User: A proline at the start of a helical stretch stands out at this site, amid short strands and serine-rich loops. The target is a WG repeat-containing protein from an unclassified Leptolyngbya, possibly just one domain of it, and the binder is a nanobody, numbered sequentially along its chain.

Target: MPVTATKDIAIDESGYVRDYGTIMGQIDSSGYVRDAYGSIVGRIDSVGYVRSADDAIIGQLDSSGYIRNSDGSIVAQIDSSGYLRDGSGNRVTSNPVSPNLALFLTFFQ

Starting binder: EVQLVESGGGLVQAGGSLRLSCVASGIIVSNHDLAWYRQPPGNERDWVATIIGIMIYYADSVKGRFTVSRDNAKNTLYLQMNSLEPEDTATYYCWDYNNQIWGQGTLVTVSS

A model of the two together, with the target as the first chain:
């Protein structure tokens, strides 16, 4: 039987997102999101809106911890204990996540 | 070595106030994404508040009663807790999202 494992993913103080040490991307101090190759793929603003590289809104984190795509449907959630849950309600991280990391994992991985 | 050490917990009556401290070493608190969590007896840890840069986010249950602040000179994160309720009884933990490190916790007991 396969064992479902939560991800051990962290974001360092320079904004690098790592999965067991492997760089997945970066969120810089201005909110620009880069993939593992360094290309800008989007932006996360300070109020929780997520934009594509074309500046289109593709998602939002609301004040209740729900993460919504552009049509308003819920696609993920930061739960009351700070863990990221997917659209089926399963926890997918092994540690509490910051808003920026939750949005990266939802929209840019 | 990164360490977070909480203090300031204790016994307080409902309606009272308490200030918790999280003294950090091995990091600079103004450069890190930090949070307060709490664990009520017999329960999982609950998120209380998060500070990222200048942005501060609060759980609905504590909005208006709790305030997070930093003192960069003392490398310390604070949680000011006012209008305490028995439901606020918990061990309070400081969390560093960037290093994924918990503090040891400080117990707050709110009696009616």
């Amino acid at each position: 039987m396969p064992v479902t494992a939560t991800k051990d993913i962290a974001i360092d103080e320079s904004g690098y997102v790592r999965d067991y040490g492997t760089i997945m991307g970066q969120i810089d101090s201005s909110g620009y999101v880069r993939d593992a190759y360094g290309s800008i793929v989007g932006r996360i603003d300070s109020v929780g809106y997520v934009r594509s590289a074309d500046d289109a809104i593709i998602g939002q984190l609301d004040s209740s911890g729900y993460i919504r795509n552009s049509d308003g449907s819920i696609v993920a959630q930061i739960d009351s204990s700070g863990y990221l849950r997917d659209g089926s309600g399963n926890r997918v991280t092994s540690n509490p996540v910051s808003p920026n990391l939750a949005l990266f994992l939802t929209f840019f991985q | 070595e990164v360490q977070l050490v909480e203090s300031g917990g204790g016994l307080v009556q409902a309606g009272g106030s308490l200030r918790l401290s999280c003294v950090a070493s091995g990091i600079i608190v103004s450069n890190h994404d930090l949070a307060w969590y709490r664990q009520p007896p017999g329960n999982e840890r609950d998120w209380v508040a998060t500070i990222i840069g200048i942005m501060i986010y609060y759980a609905d249950s504590v909005k208006g009663r709790f305030t997070v602040s930093r003192d960069n000179a003392k490398n310390t994160l604070y949680l000011q807790m006012n209008s305490l309720e028995p439901e606020d009884t918990a061990t309070y933990y400081c969390w560093d999202y960037n290093n994924q490190i918990w503090g040891q916790g400080t117990l707050v007991t709110v009696s009616s």

How do the two meet?

Expert: All structures and outcomes here come from computer prediction, with no experiment to confirm them. The binder's CDR2 loop rests Ile52 on that proline, the target's Pro99. CDR3 lies along the target's Asn95 to Ser98 and reaches Ile9 to Glu13, while the framework hydrogen-bonds to the target's Ser80 and Ser81. Each variant is built on the best design so far and compared with it.

User: Should I prioritize Gly53→Gln when choosing which binders to make?

Expert: There is no particular reason to, as predicted binding is about unchanged. Glycine at this CDR2 position has no steady contact, and glutamine only grazes the target's Ser29. The starting design stays.

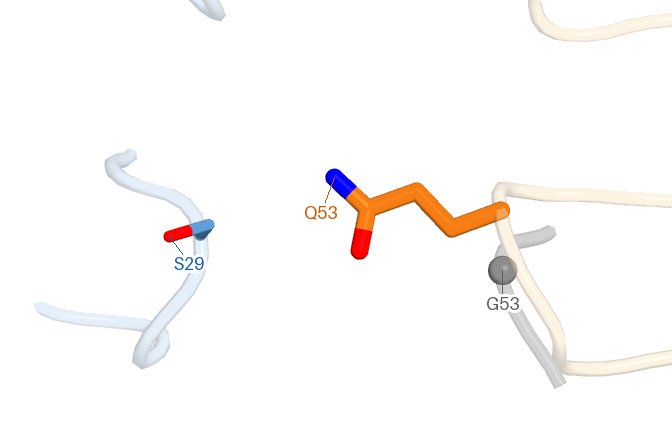
Gly53→Gln near the target's Ser29, with the old residue in gray, the new side chain in orange and target residues in blue. Dashes in these pictures mark polar contacts in a single prediction; the text goes by what most predictions agree on, which may be fewer bonds.

User: Is binding enhanced by Ile52→Asp/Tyr57→Met?

Expert: Yes, the predictions show it enhanced, and this becomes the best design so far. In CDR2, Ile52 lies against the target's Pro99, whereas aspartate hydrogen-bonds to the backbone of Asn100. Methionine gives up tyrosine's hydrogen bond to the target's Ser46 backbone and settles against Leu61, Ser63 and Pro99. The binder's Thr50, Ile54 and Met55 gain packing, though its Glu44 loses a salt bridge to the target's Arg91. Aspartate may suit the free backbone NH groups at a helix start, and methionine the nonpolar surface nearby, but neither can be credited alone.

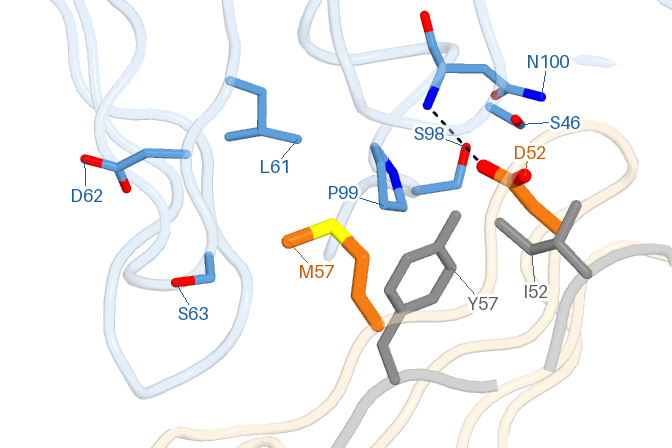
Ile52→Asp/Tyr57→Met with the target's Ser46, Leu61, Ser63, Pro99 and Asn100.

User: On this new background, does Gly53→Gln strengthen the binder's hold?

Expert: Yes, modelled binding strengthens, and the glutamine is carried forward. Both residues merely brush the target's Ser29 and Asn100, and the binder's Tyr37 loses its contact with the target's Gly82, so the contacts don't explain the gain. The effect of this replacement apparently depends on the surrounding residues.

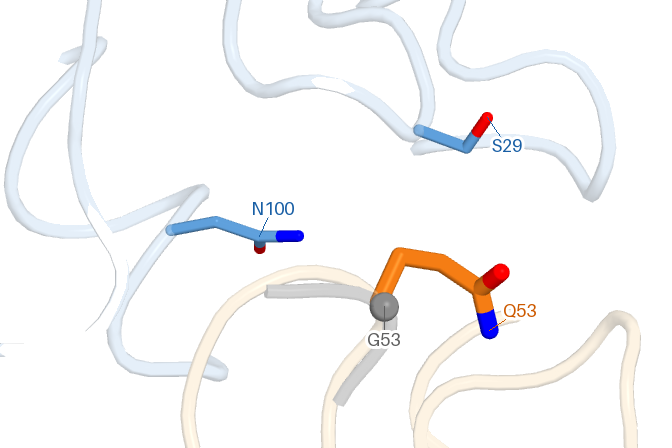
Gly53→Gln beside the target's Ser29 and Asn100.

User: Does Asp33→Ser impair binding?

Expert: Yes, binding is predicted to suffer, so Asp33 stays. This CDR1 aspartate sits against the target's Ser98, which the shorter serine hardly reaches. New contacts from the binder's Tyr37 and Asp52 do not compensate. The carboxylate may suit this polar spot just before the helix.

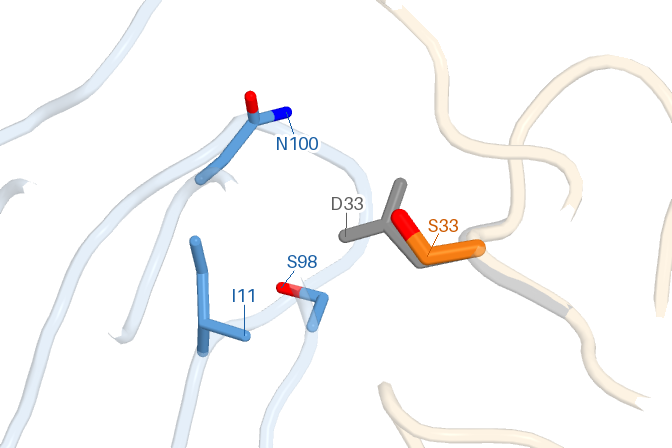
Asp33→Ser with the target's Ile11, Ser98 and Asn100.

User: If Thr50→Ile were made, would the binder lose grip?

Expert: No, its computed grip tightens, giving a new best design so far. Both CDR2 side chains touch the target's Pro99, but isoleucine has no hydroxyl and offers more hydrocarbon, probably a better match for the proline ring. In the framework, Tyr37 gains packing and a hydrogen bond with the target's Ser81, and Asp46 meets the target's Ser80. The binder's Trp95 loses contact with the target's Asn95.

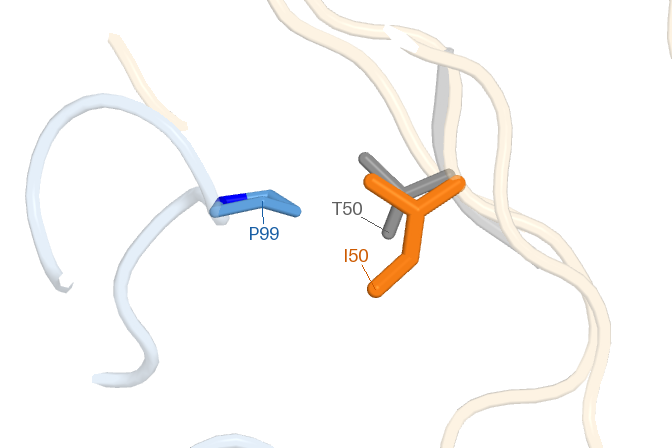
Thr50→Ile beside the target's Pro99.

User: Give me a call on Tyr97→Phe: keep, cut, or indifferent?

Expert: Indifferent, since predicted binding is flat, and Tyr97 remains. Either ring at this CDR3 position covers the target's Pro96, Val97 and Ser98, suggesting that the hydroxyl adds little.

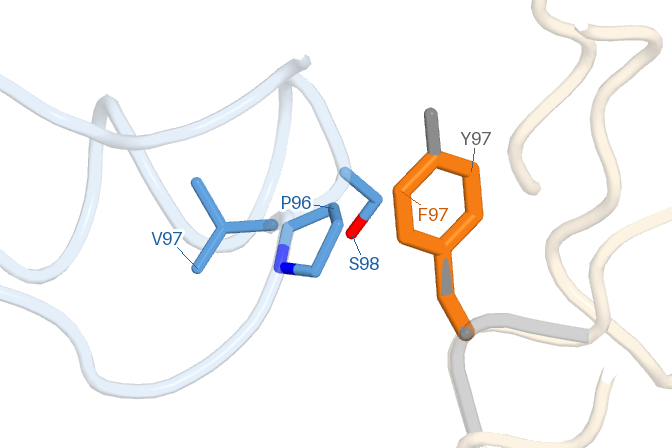
Tyr97→Phe with the target's Pro96, Val97 and Ser98.

User: Does Met57→Leu deserve priority?

Expert: Not especially: expected binding is about the same, so methionine stays. Leucine keeps the contact with the target's Leu61 but loses those with Ser63 and Pro99. Hydrophobic contact with Leu61 may be enough here.

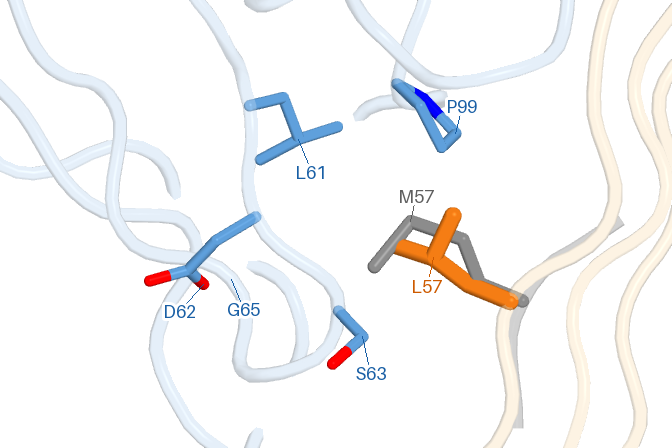
Met57→Leu with the target's Leu61, Ser63 and Pro99.

User: Would Ile50→Gly/Ile54→Leu enhance binding?

Expert: No, predicted binding is greatly diminished, and the pair is dropped. Glycine leaves position 50 with no side chain to meet the target's Pro99. Further along CDR2, leucine keeps isoleucine's contacts with the target's Gly31 and Ile44 but loses Asp45. The binder's Asp46 and Trp47 also lose contacts at the target's Asp79 and Ser80. A gap over the proline is a plausible cause, though leucine may share the blame.

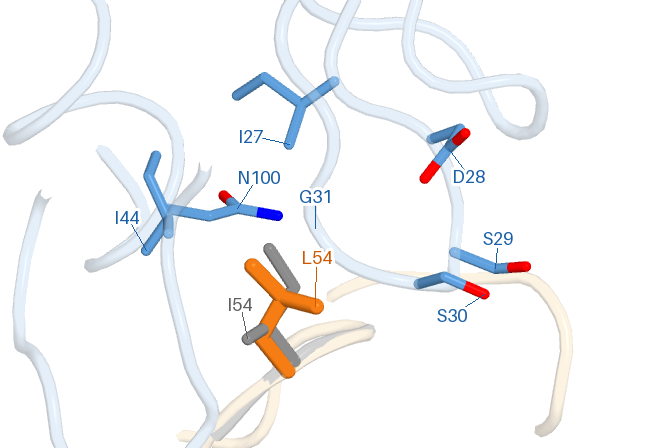
Ile54→Leu with the target's Ile27, Gly31 and Ile44.

User: Does Tyr58→Asp give a stronger hold?

Expert: No, modelled binding stays roughly where it is, and tyrosine is retained. Both residues only skim the target's Ser63 from the end of CDR2. The binder's Lys63 loses a hydrogen bond to that serine at no evident cost.

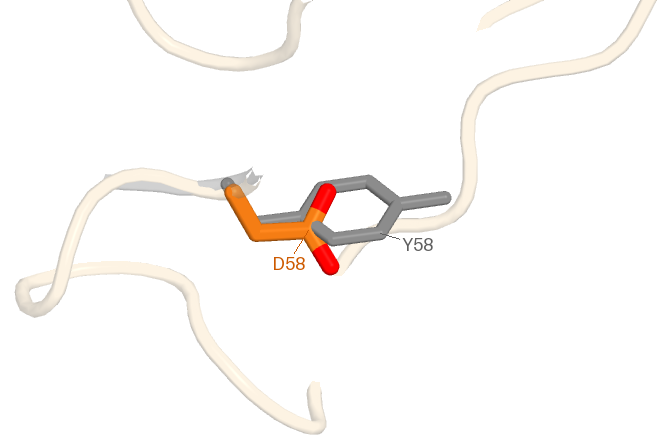
Tyr58→Asp, with no target residue close enough to be drawn.

User: Is binding impaired by Ile28→Thr?

Expert: No, it is left intact in the predictions, and Ile28 stays. Neither side chain at this CDR1 position makes steady contact with the target. A new contact between the binder's Asn31 and the target's Glu13 brings no clear benefit.

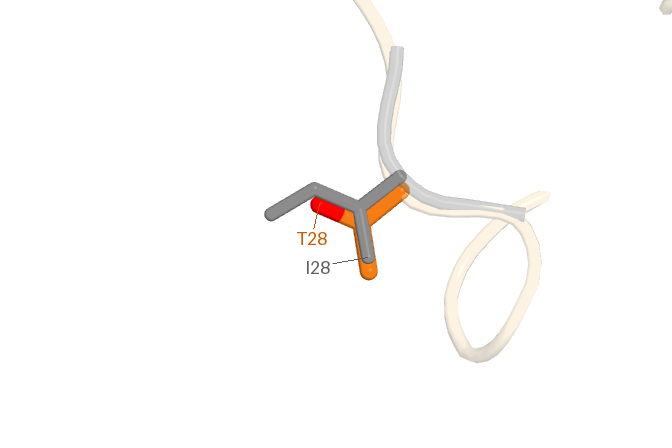
Ile28→Thr, with no target residue near enough to show.

User: Would the binder lose grip with Ile54→Asn/Tyr97→Met?

Expert: Yes, its grip is expected to loosen, so neither is adopted. Asparagine trades packing on the target's Gly31, Ile44 and Asp45 for hydrogen bonds to Asn100 and the backbone of Ile44 and Asp45. Methionine keeps the target's Val97 and Ser98 and adds Ile11 and Leu101, but leaves Pro96. The binder's Arg45 also loses its backbone bond to the target's Ser81. Polar groups must shed water to bind, so the new bonds may not repay the lost packing, but the two replacements cannot be separated.

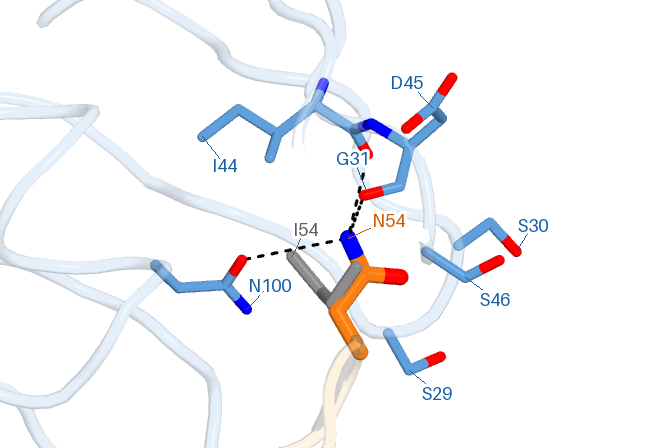
Ile54→Asn with the target's Gly31, Ile44, Asp45 and Asn100.

User: Keep, cut, or indifferent on Asp52→Trp?

Expert: Cut, because computed binding is far worse. Aspartate rests on the target's Pro99 and Asn100 and bonds to the Asn100 backbone. Tryptophan spreads further, onto the target's Gly48, Leu61 and Leu103, and still hydrogen-bonds to Asn100, but the backbone bond is gone. Meanwhile the binder's Tyr37 comes away from the target's Ser81, and its Ile54 from Gly31. The bulky ring probably shifts the binder's seating, so a broader contact need not mean a better fit.

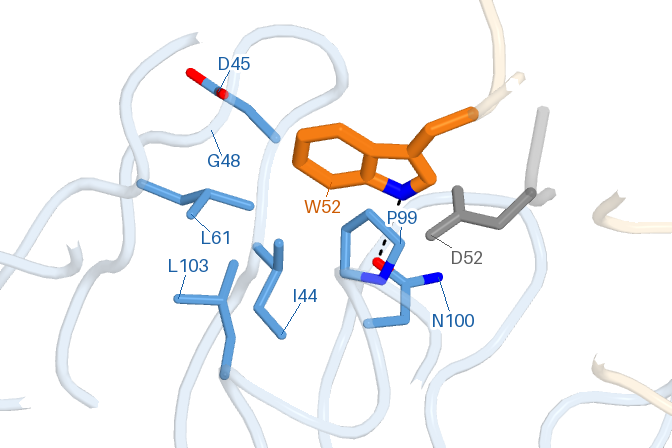
Asp52→Trp with the target's Gly48, Leu61, Pro99, Asn100 and Leu103.

User: Should Asp33→Phe/Ile54→Phe be a priority?

Expert: No, predicted binding falls, and the pair is set aside. Phe33 keeps the target's Ser98 and adds Ile11, while Phe54 keeps the target's Gly31 and Ile44 but exchanges Asp45 for Ser46. The binder's Gln53 gains hydrogen bonds, and its Met55 leaves the target's Gly48. Losing the carboxylate could contribute, as with serine at 33, though either ring might also fit poorly.

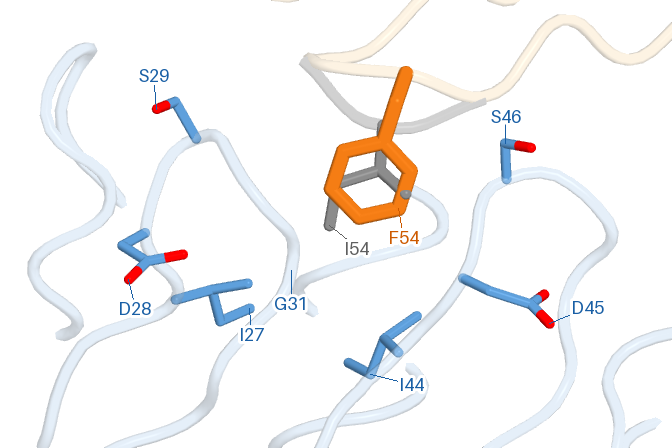
Ile54→Phe with the target's Gly31, Ile44, Asp45 and Ser46.

User: Is binding enhanced by Asp33→Thr?

Expert: No, it is sharply diminished in the predictions, so aspartate stays. Threonine still lies against the target's Ser98, although the binder's Asp52 slips off the target's Pro99. That hardly explains so large a drop. Taken with the serine result, it suggests that a hydroxyl cannot stand in for aspartate's charge or shape.

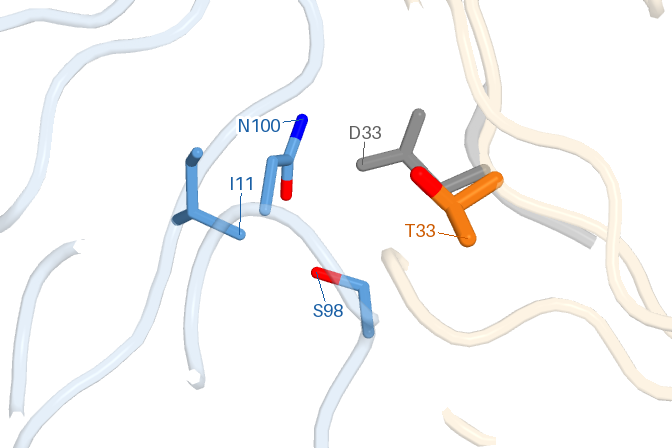
Asp33→Thr with the target's Ile11, Ser98 and Asn100.

User: Does Asn31→Ser strengthen binding?

Expert: No, modelled binding holds about level, and Asn31 remains. Both small polar residues just graze the target's Glu13 from CDR1, so there is probably little to gain or lose.

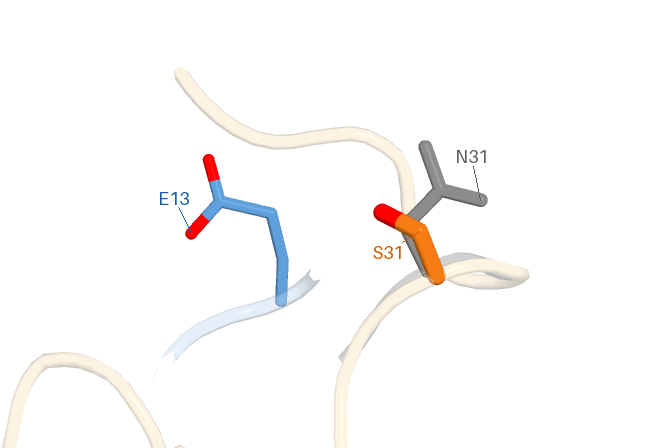
Asn31→Ser near the target's Glu13.

User: Does Gln100→Arg impair binding?

Expert: No, expected binding is preserved, though without a gain, so glutamine stays. In CDR3, arginine keeps the packing on the target's Asn95 but swaps the hydrogen bond there for a salt bridge with Asp8. The binder's Asp33 gains a bond to the target's Ser98, while its Tyr37 loses Pro96 and its Arg45 loses Ser81. These changes may simply cancel.

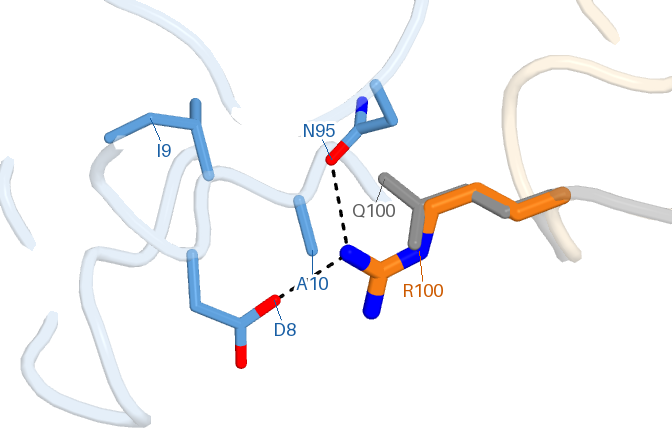
Gln100→Arg with the target's Asp8, Ile9, Ala10 and Asn95.

User: Would Ile54→Val loosen the grip?

Expert: No, the predicted grip is about the same, and isoleucine is retained. Valine no longer reaches the target's Gly31 but still meets Ile44 and Asp45. A compact, branched hydrophobic side chain seems sufficient here.

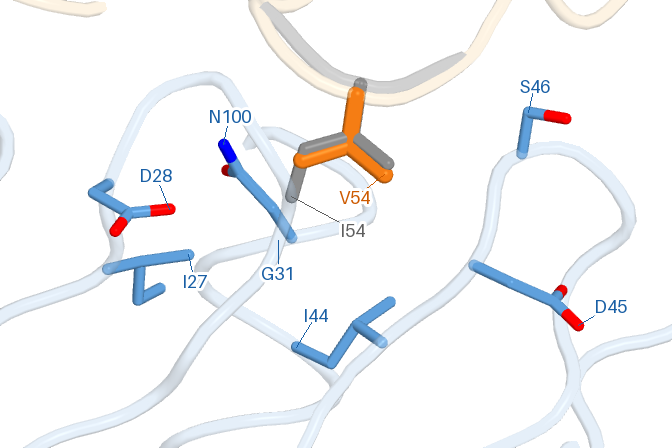
Ile54→Val with the target's Gly31, Ile44 and Asp45.

User: What is the call on Asn98→Val?

Expert: Indifferent: computed binding is flat, so Asn98 stays. This CDR3 asparagine hydrogen-bonds to the backbone of the target's Ile11 and Asp12, whereas valine simply leans on Asp12. The binder's Asp33 gains a bond to the target's Ser98, and its Tyr37 leaves Pro96. Asparagine's bonds appear replaceable, perhaps because water satisfies that backbone about as well.

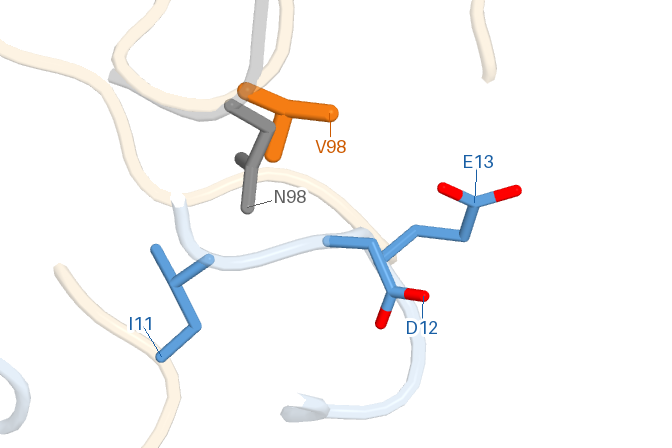
Asn98→Val with the target's Ile11, Asp12 and Glu13.

User: Should I prioritize Asp33→Tyr/Tyr97→Ser?

Expert: No, predicted binding falls steeply, and neither is kept. Tyr33 adds the target's Ile11 to the Ser98 contact, but serine at 97 loses the target's Val97 and scarcely reaches Pro96 and Ser98. The binder's Asp52 also leaves the target's Pro99, and its Ile54 leaves Ile44. Removing the aspartate and removing the CDR3 ring are both plausible causes, and their shares are unknown.

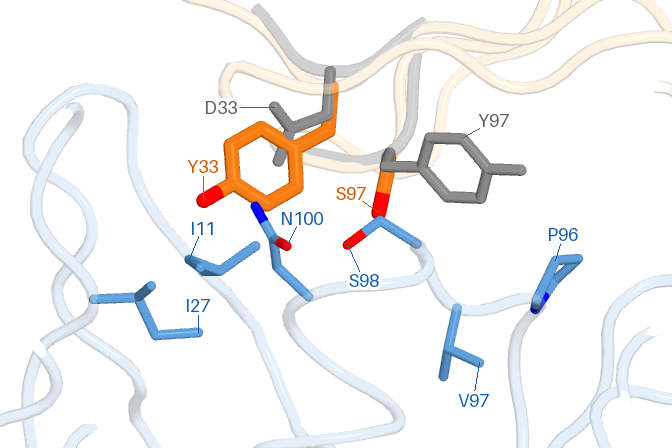
Asp33→Tyr/Tyr97→Ser with the target's Ile11, Pro96, Val97 and Ser98.

User: Which design is best overall?

Expert: It is the one carrying Thr50→Ile/Ile52→Asp/Gly53→Gln/Tyr57→Met, all in CDR2. It is predicted to bind far better than the starting design, with a confidently modelled interface.

Final binder: EVQLVESGGGLVQAGGSLRLSCVASGIIVSNHDLAWYRQPPGNERDWVAIIDQIMIMYADSVKGRFTVSRDNAKNTLYLQMNSLEPEDTATYYCWDYNNQIWGQGTLVTVSS

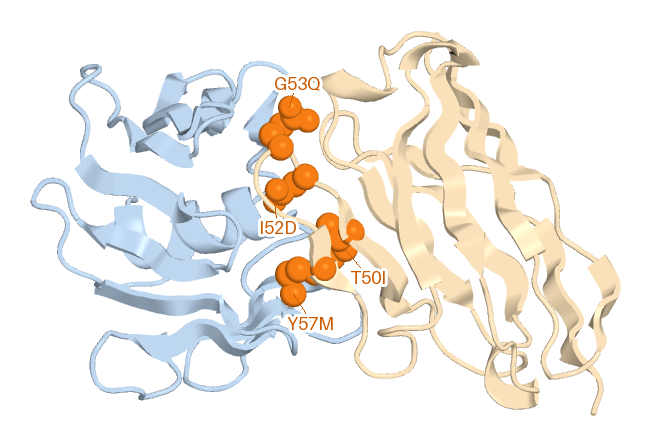
The whole final complex, with the target in pale blue, the binder in pale orange and the side chains that differ from the start as orange spheres.

User: So what does this target want from a binder?

Expert: The predictions favor nonpolar cover around the target's Pro99, with aspartates close by. On the binder, that means isoleucine at 50 against the proline, with Met55 alongside, and methionine or leucine at 57 against the target's Leu61. Aspartate at 52 meets the backbone of the target's Asn100, and aspartate at 33 meets its Ser98. Glutamine at 53 helps in the presence of Asp52 and Met57, for unclear reasons.

Around that center, the favored designs have isoleucine or valine at 54 for the target's Ile44 and Asp45, and tyrosine or phenylalanine at 97 for its Pro96 to Ser98. The framework's Tyr37, Arg45, Asp46 and Trp47 engage the target's Asp79 to Ser81, although no variant tests them directly. Binder positions 28, 31, 58, 98 and 100 each tolerate the replacement tried.

The predictions argue against tryptophan at 52 and against replacing Asp33. Glycine at 50, asparagine, leucine or phenylalanine at 54, and loss of the ring at 97 are also suspect, though each appears only with a second replacement. An added hydrogen bond, salt bridge or large ring is not in itself a reason to expect tighter binding.